The target is a nucleotidyltransferase family protein from Ectobacillus, with the sequence: MTDNEELFKKLQERAMDIKQFNVEQLGIFGSFARGDATETSDIDILVKFNDGHKKFKSYMGLKFYLEGLLGREVDLVTSESIRKEIQPHIKEDIRYVQGL

The starting design is a 78-residue minibinder: GRLSASRIDEIIDFLGERFEGALSDDERDLLEEALERLRKKRSKRRVKKFFRQLKYFFPPYGDEFDELMEAVDEDEEQ

In silico complex, binder last:
């Protein structure tokens, strides 16, 4: 079982690398934020890119980078693509990475 | 559910044809790598989530992505 603090520590240690993808905010939600993830769970990550930066290259680059860093599949979701019916769950669960 | 390997190949060919000339070289390389990873996973859920992200980044192709998502079995969402 992965400790949420270890996950956040890894991301904070790489904050400068993550910022190179033009990231304004990064948050963990879903099973990892709730603490009920299993060994096969994807990591649900919400991203907001800097204003005016809507680049597929940055999205895919960040997704691949995070998967390599975390050793697990990352479900990377932009704030603008969130399905309406799951928004309340995200807002309840989400924890933002500090230092970005 | 799982998508067949032949269905994944059809999706890859379809997207390659629709995006020909619309993507920069860098974007095409990333799309191709993403599609190859989806080929290895063959998860209907992951494919649909990926298409939702593609709609956000490529709005003129939104109808095409909707059609592709409808063609993919949505058992886990129904």
């Amino acid at each position: 079982m992965t400790d949420n603090e270890e996950l956040f520590k890894k991301l904070q240690e790489r904050a400068m690398d993550i910022k190179q993808f033009n990231v304004e905010q990064l948050g963990i939600f879903g099973s990892f934020a709730r603490g009920d993830a299993t060994e096969t769970s994807d990591i649900d990550i919400l991203v907001k890119f800097n204003d005016g930066h809507k680049k597929f290259k940055s999205y895919m680059g960040l997704k691949f980078y995070l998967e390599g860093l975390l050793g697990r599949e990352v479900d990377l979701v932009t704030s603008e693509s969130i399905r309406k019916e799951i928004q309340p769950h995200i807002k309840e669960d989400i924890r933002y990475v500090q230092g970005l | 559910g799982r998508l067949s390997a032949s269905r994944i190949d059809e999706i890859i060919d379809f997207l390659g044809e629709r995006f020909e000339g619309a993507l920069s070289d860098d974007e095409r390389d990333l799309l191709e790598e993403a599609l190859e990873r989806l080929r290895k996973k063959r998860s209907k859920r992951r494919v649909k989530k990926f298409f939702r992200q593609l709609k956000y980044f490529f709005p003129p192709y939104g109808d095409e992505f909707d059609e592709l998502m409808e063609a993919v079995d949505e058992d886990e969402e129904q």

All structures and binding outcomes described here are computed predictions, with no experimental measurement behind them.

The first variant carries R7A in helix 1, away from the interface, and K49N and F57W in helix 3. In the starting design, which serves as the reference, binder K49 forms a salt bridge with target D75, and binder F57 lies against target K54, K55, F56, Y59 and T78. Given these substitutions, the model expects essentially unaltered binding, and the reference stands. N49 hydrogen-bonds to D75, while the larger W57 also reaches target F49. The effects may be small or may cancel.

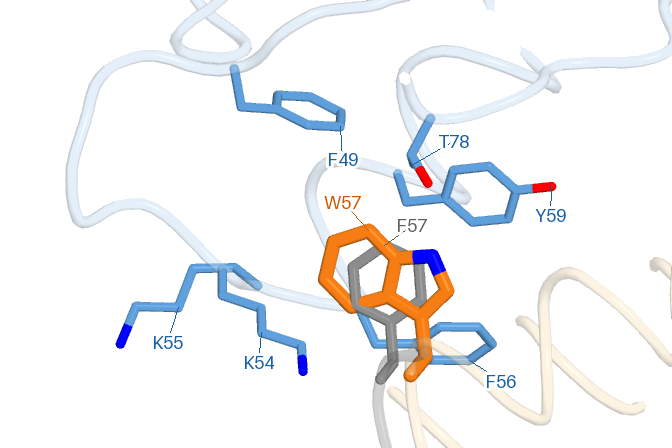
F57W is shown with the old side chain in gray, the new in orange, and target F49, K54, K55, F56, Y59 and T78 in blue. Only one of the repeated predictions is pictured each time, with dashes for its possible hydrogen bonds; only those that persist from model to model count as bonds in the text.

A34P and R37E alter helix 2, where A34 touches target M60, and R37 touches target F64 and pairs with E67. Alongside them, R46L replaces a helix 3 arginine paired with target D42. Per the model, this combination probably lowers affinity sharply, and no reliable binding mode emerges. Proline plausibly distorts the helix, while the other substitutions remove positive charges facing acidic residues.

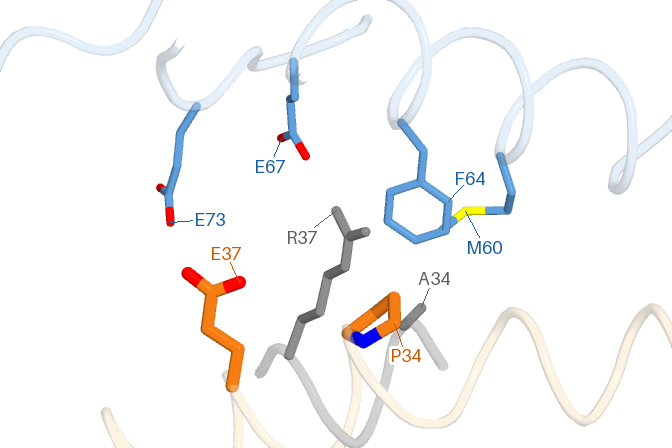
A34P and R37E are shown near target M60, F64, E67 and E73.

The next variant combines E33L, at a helix 2 position touching target F64, with R46K, where arginine contacts target D42 and E73. With both in place, predicted affinity stays about level. L33 still meets F64, and K46 forms salt bridges with target D42, E73 and D75, suggesting that either cation suits this acidic patch.

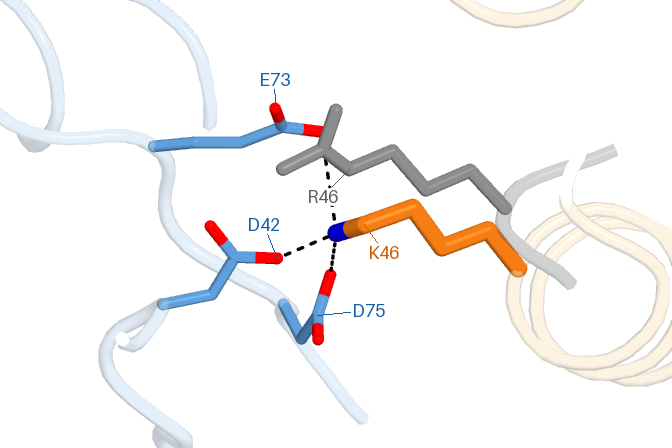
R46K is shown with target D42, E73 and D75.

L30W and K41H both lie in helix 2, where L30 rests on target K57, M60 and F64, and K41 only grazes target E73. The model expects diminished binding from this pair. W30 additionally reaches target G61, and H41 hydrogen-bonds to E73, which loses its contact with binder R46. Tryptophan may be too bulky here, or histidine may displace a useful neighbor.

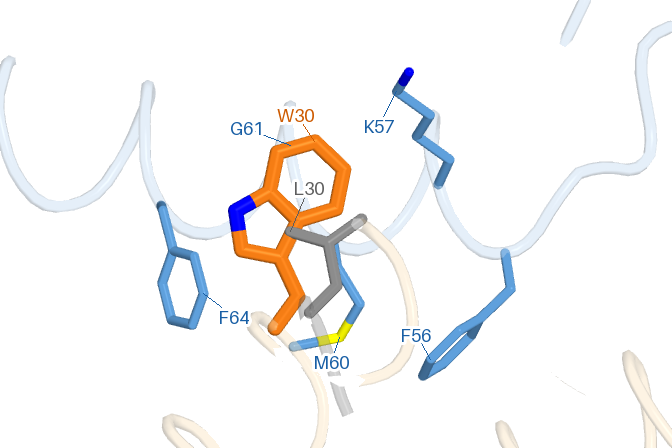
L30W is shown with target F56, K57, M60, G61 and F64.

D26E lengthens a helix 2 side chain paired with target K57, and R52K replaces a helix 3 arginine lying against target R83. According to the model, affinity probably changes little. E26 keeps the salt bridge and K52 remains near the like-charged R83, so both the attraction and the repulsion presumably persist.

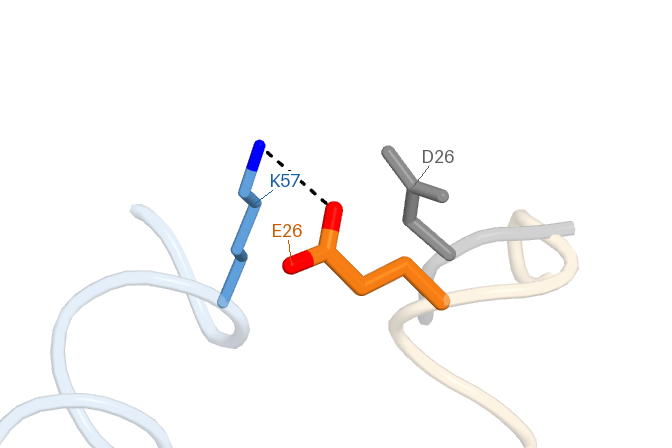
D26E is shown beside target K57.

A34K and K49N, at the positions facing target M60 and D75 respectively, are next joined by Q53R in helix 3. The original Q53 touches target Y59 and hydrogen-bonds to target T78 and S81. With these substitutions, affinity is predicted to decrease. K34 pairs with target E73 but approaches the positive K63. R53 exchanges the glutamine's hydrogen bonds for one to the backbone of target L76 and a salt bridge with D75, which N49 also engages. The lost bonds or the repulsion could be responsible, but the variant does not separate them.

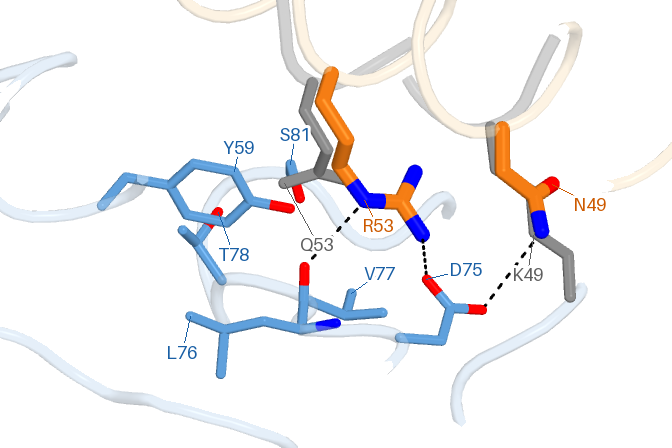
Q53R and K49N are shown with target Y59, D75, L76, V77, T78 and S81.

L31V shortens a helix 2 residue touching target F56. Y56T removes a helix 3 ring that lies against target K54, T78 and E80. Given both, binding is expected to be much the same. V31 still reaches target F56, whereas T56 contacts only target S81. The tyrosine's contacts thus appear dispensable in this reference, although small shifts elsewhere may compensate.

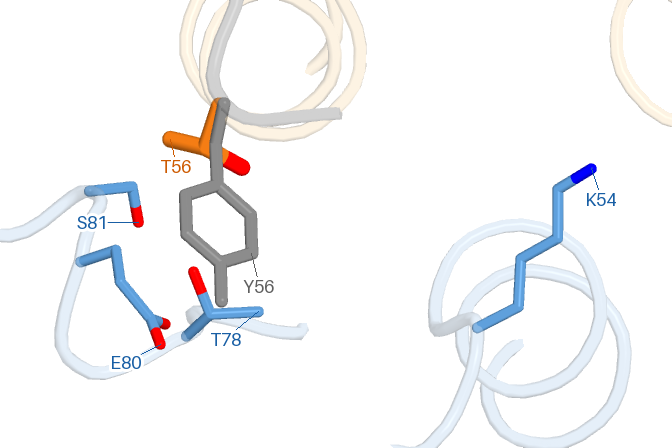
Y56T is shown with target K54, T78, E80 and S81.

E27N in helix 2 and L54D in helix 3 both face target F56, which E27 brushes and L54 packs against. Per the model, the pair probably lowers affinity greatly, and the binder can no longer be placed with confidence. L54D is the likelier cause, because burying a carboxylate against an aromatic ring strips away its water without supplying a polar partner.

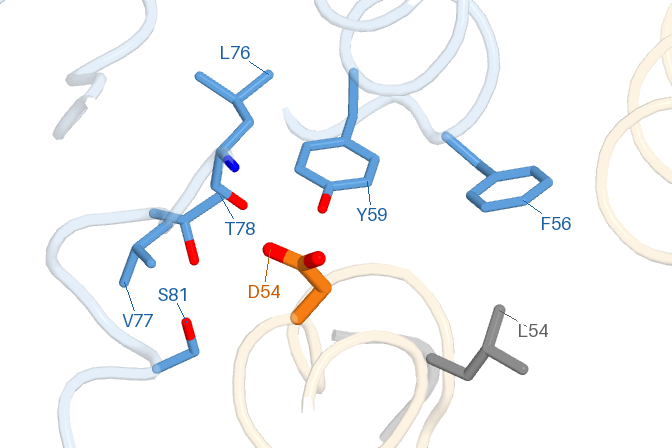
L54D, overlaid on the reference pose, is shown with target F56, Y59, L76, V77, T78 and S81.

L31M revisits another contact with target F56, while R45Q replaces a helix 3 arginine in marginal contact with target D42. Here predicted affinity holds roughly steady. M31 maintains the packing, and Q45 has no persistent partner. Position 31 seems to accept hydrophobic side chains of several shapes.

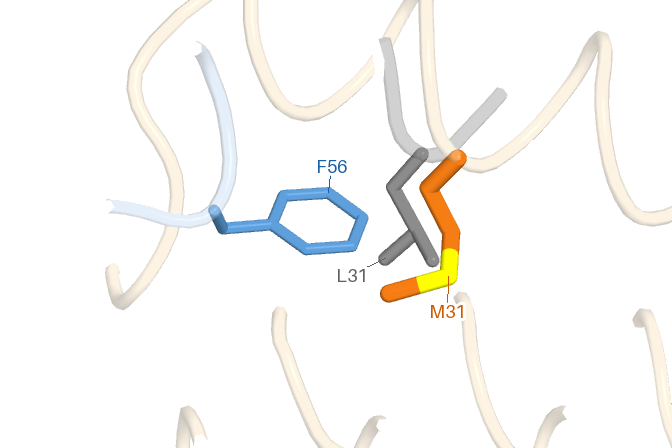
L31M is shown beside target F56.

Another variant combines L31I, Q53R and F57W. In the reference, L31 touches target F56, Q53 hydrogen-bonds to target T78 and S81, and F57 covers the target surface from K54 to F56, with Y59 and T78. Given these substitutions, the model expects improved binding, and the variant becomes the reference. I31 keeps its contact, R53 pairs with target D75 and lies against V77, and W57 retains the phenylalanine's partners except T78. Elsewhere, binder L30 gains target F56 and binder R46 bonds to the backbone of target T40, while binder D26 loses its salt bridge. Since Q53R and F57W each appeared earlier in variants that brought no gain, the benefit may depend on the combination, perhaps through a slight reseating of the binder.

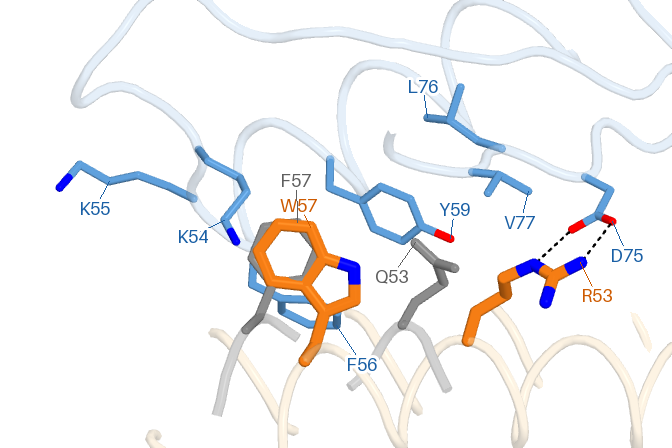
F57W and Q53R are shown with target K54, K55, F56, Y59, D75, L76 and V77.

On this background come E27P, S43V and Y56F. E27 now touches target F56, loop residue S43 has no lasting target contact, and Y56 hydrogen-bonds to target K54 and touches T78, E80 and S81. According to the model, affinity probably falls steeply. P27 keeps its contact, but the new phenylalanine loses the hydrogen bond and T78. These modest changes hardly explain so large an effect; strain from proline in helix 2 or valine in the loop may contribute.

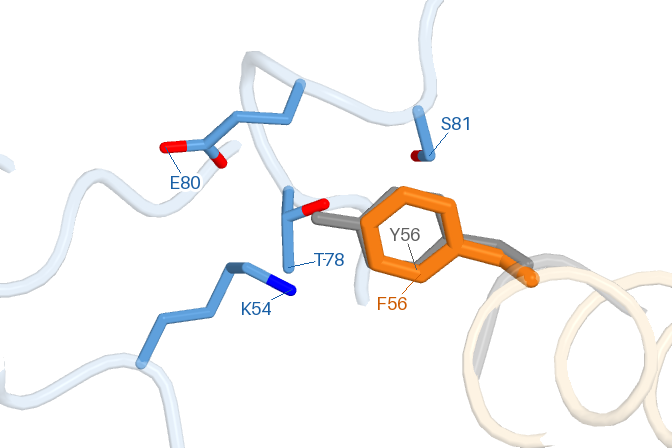
Y56F is shown with target K54, T78, E80 and S81.

E33V, at the contact with target F64, accompanies two reversions: R53Q, where arginine pairs with target D75, and W57F, beside target F56 and Y59. With these changes, predicted affinity decreases markedly. V33 still touches F64 and Q53 recovers its hydrogen bonds, but the arginine's salt bridge disappears, as do the recently acquired contacts of binder L30 and R46. This supports a role for R53 and W57, although valine, a poor helix former, may share the blame.

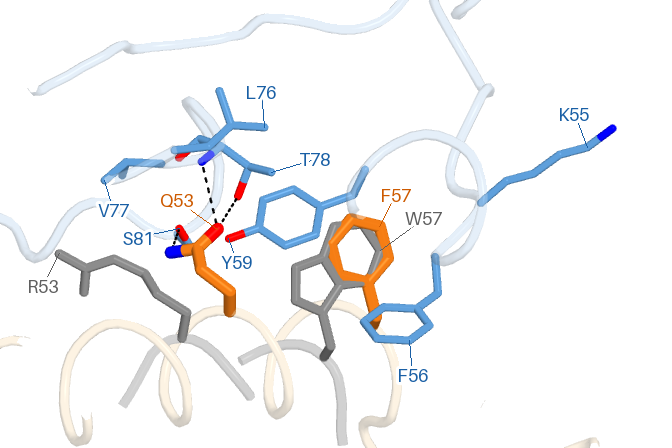
W57F and R53Q are shown with target K55, F56, Y59, L76, V77, T78 and S81.

R18N changes a helix 1 residue outside the interface, while E33Q and K49N alter the contact with target F64 and a salt bridge to target D75, respectively. The model expects binding to be largely unaltered. Q33 still meets F64, and neither asparagine holds a steady target contact. The lysine appears expendable, possibly because binder R53 already pairs with D75.

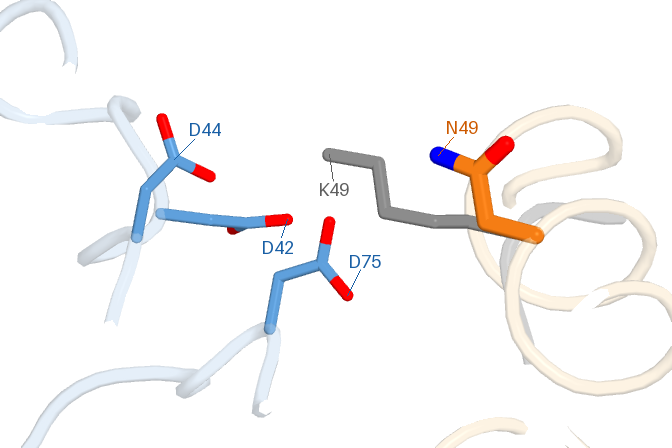
K49N is shown with target D42, D44 and D75.

E33F, again opposite target F64, is tested with W57F and F58A. Both W57 and the loop residue F58 lie against target F56 in the reference. Per the model, these substitutions probably weaken affinity severely, leaving no dependable arrangement of the complex. Shrinking adjacent aromatic residues may uncover the hydrophobic patch, though an effect of F33 cannot be excluded.

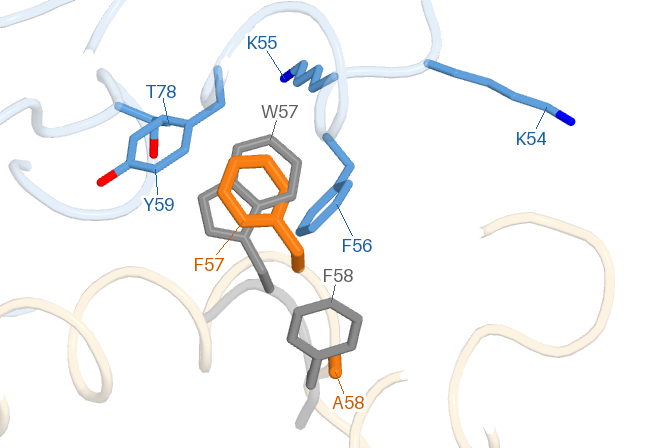
W57F and F58A are shown with target K54, K55, F56, Y59 and T78.

A34K and K49N then return as a pair, with A34 now touching target F64 and K49 paired with target D75. In this case affinity is predicted to increase, and both substitutions enter the reference. K34 extends across target M60, K63 and F64 and forms salt bridges with E67 and E73, while binder R37 gives up E67. N49 hydrogen-bonds to D75. The lysine probably contributes most, its hydrocarbon stem and charged tip outweighing repulsion from K63, but it is not tested alone. The same pair with Q53R fared worse in the absence of I31 and W57, so context evidently matters.

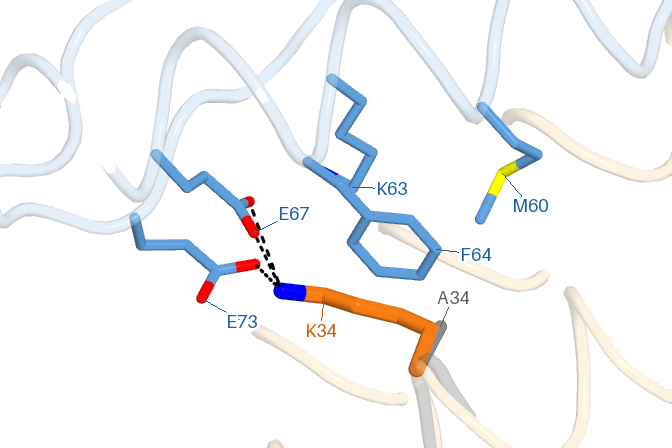
A34K is shown with target M60, K63, F64, E67 and E73.

E17R reverses a helix 1 charge with no stable target partner, and E33Q neutralizes the residue touching target F64. Given this pair, expected binding is about the same, and the reference is retained. R17 stays clear of the target and Q33 preserves the packing, which apparently needs no charge.

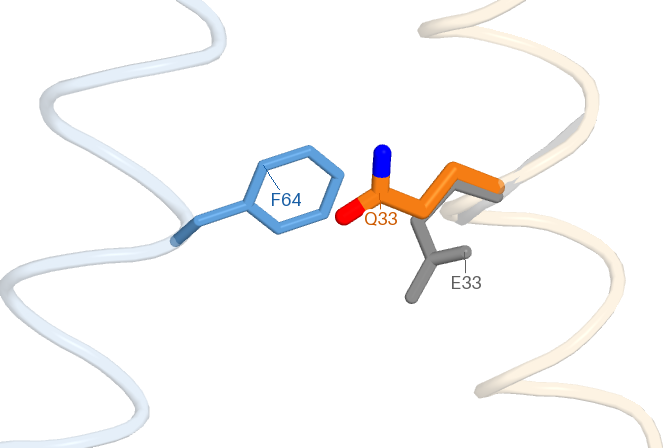
E33Q is shown beside target F64.

The best design overall carries L31I, A34K, K49N, Q53R and F57W. It has a confidently modelled interface and is predicted to bind far better than the starting design. Its sequence is: GRLSASRIDEIIDFLGERFEGALSDDERDLIEEKLERLRKKRSKRRVKNFFRRLKYWFPPYGDEFDELMEAVDEDEEQ

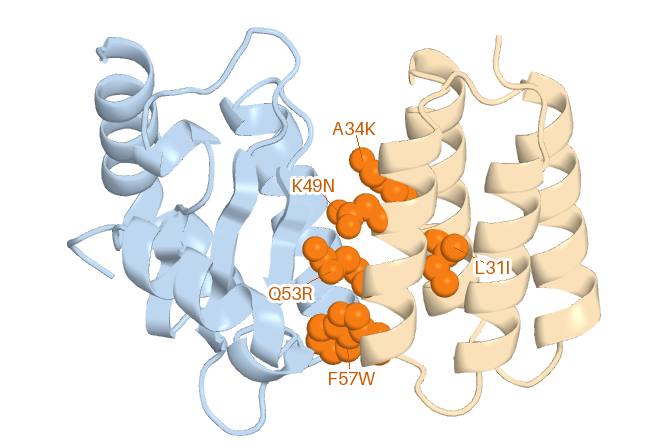
The final complex is shown with the target in pale blue, the binder in pale orange and the substituted side chains as orange spheres.

The predictions favor a binder whose helices 2 and 3 cover the hydrophobic surface formed by target F56, Y59, M60 and F64. Aliphatic residues at binder positions 30, 31 and 54 and aromatic residues at 50, 57 and 58 serve this purpose, with W57 favored in the company of I31 and R53. Around this core, long positive side chains suit the target's acidic residues: binder K34 for E67 and E73, arginine or lysine at 46 for D42, and R53 for D75. Binder position 33 accepts glutamate, glutamine or leucine, and position 49 accepts lysine or asparagine. Although each was tested only alongside other substitutions, the predictions argue against proline in helix 2, tryptophan at 30, an acidic residue at 54, smaller side chains at 57 and 58, and loss of positive charge at 37 and 46.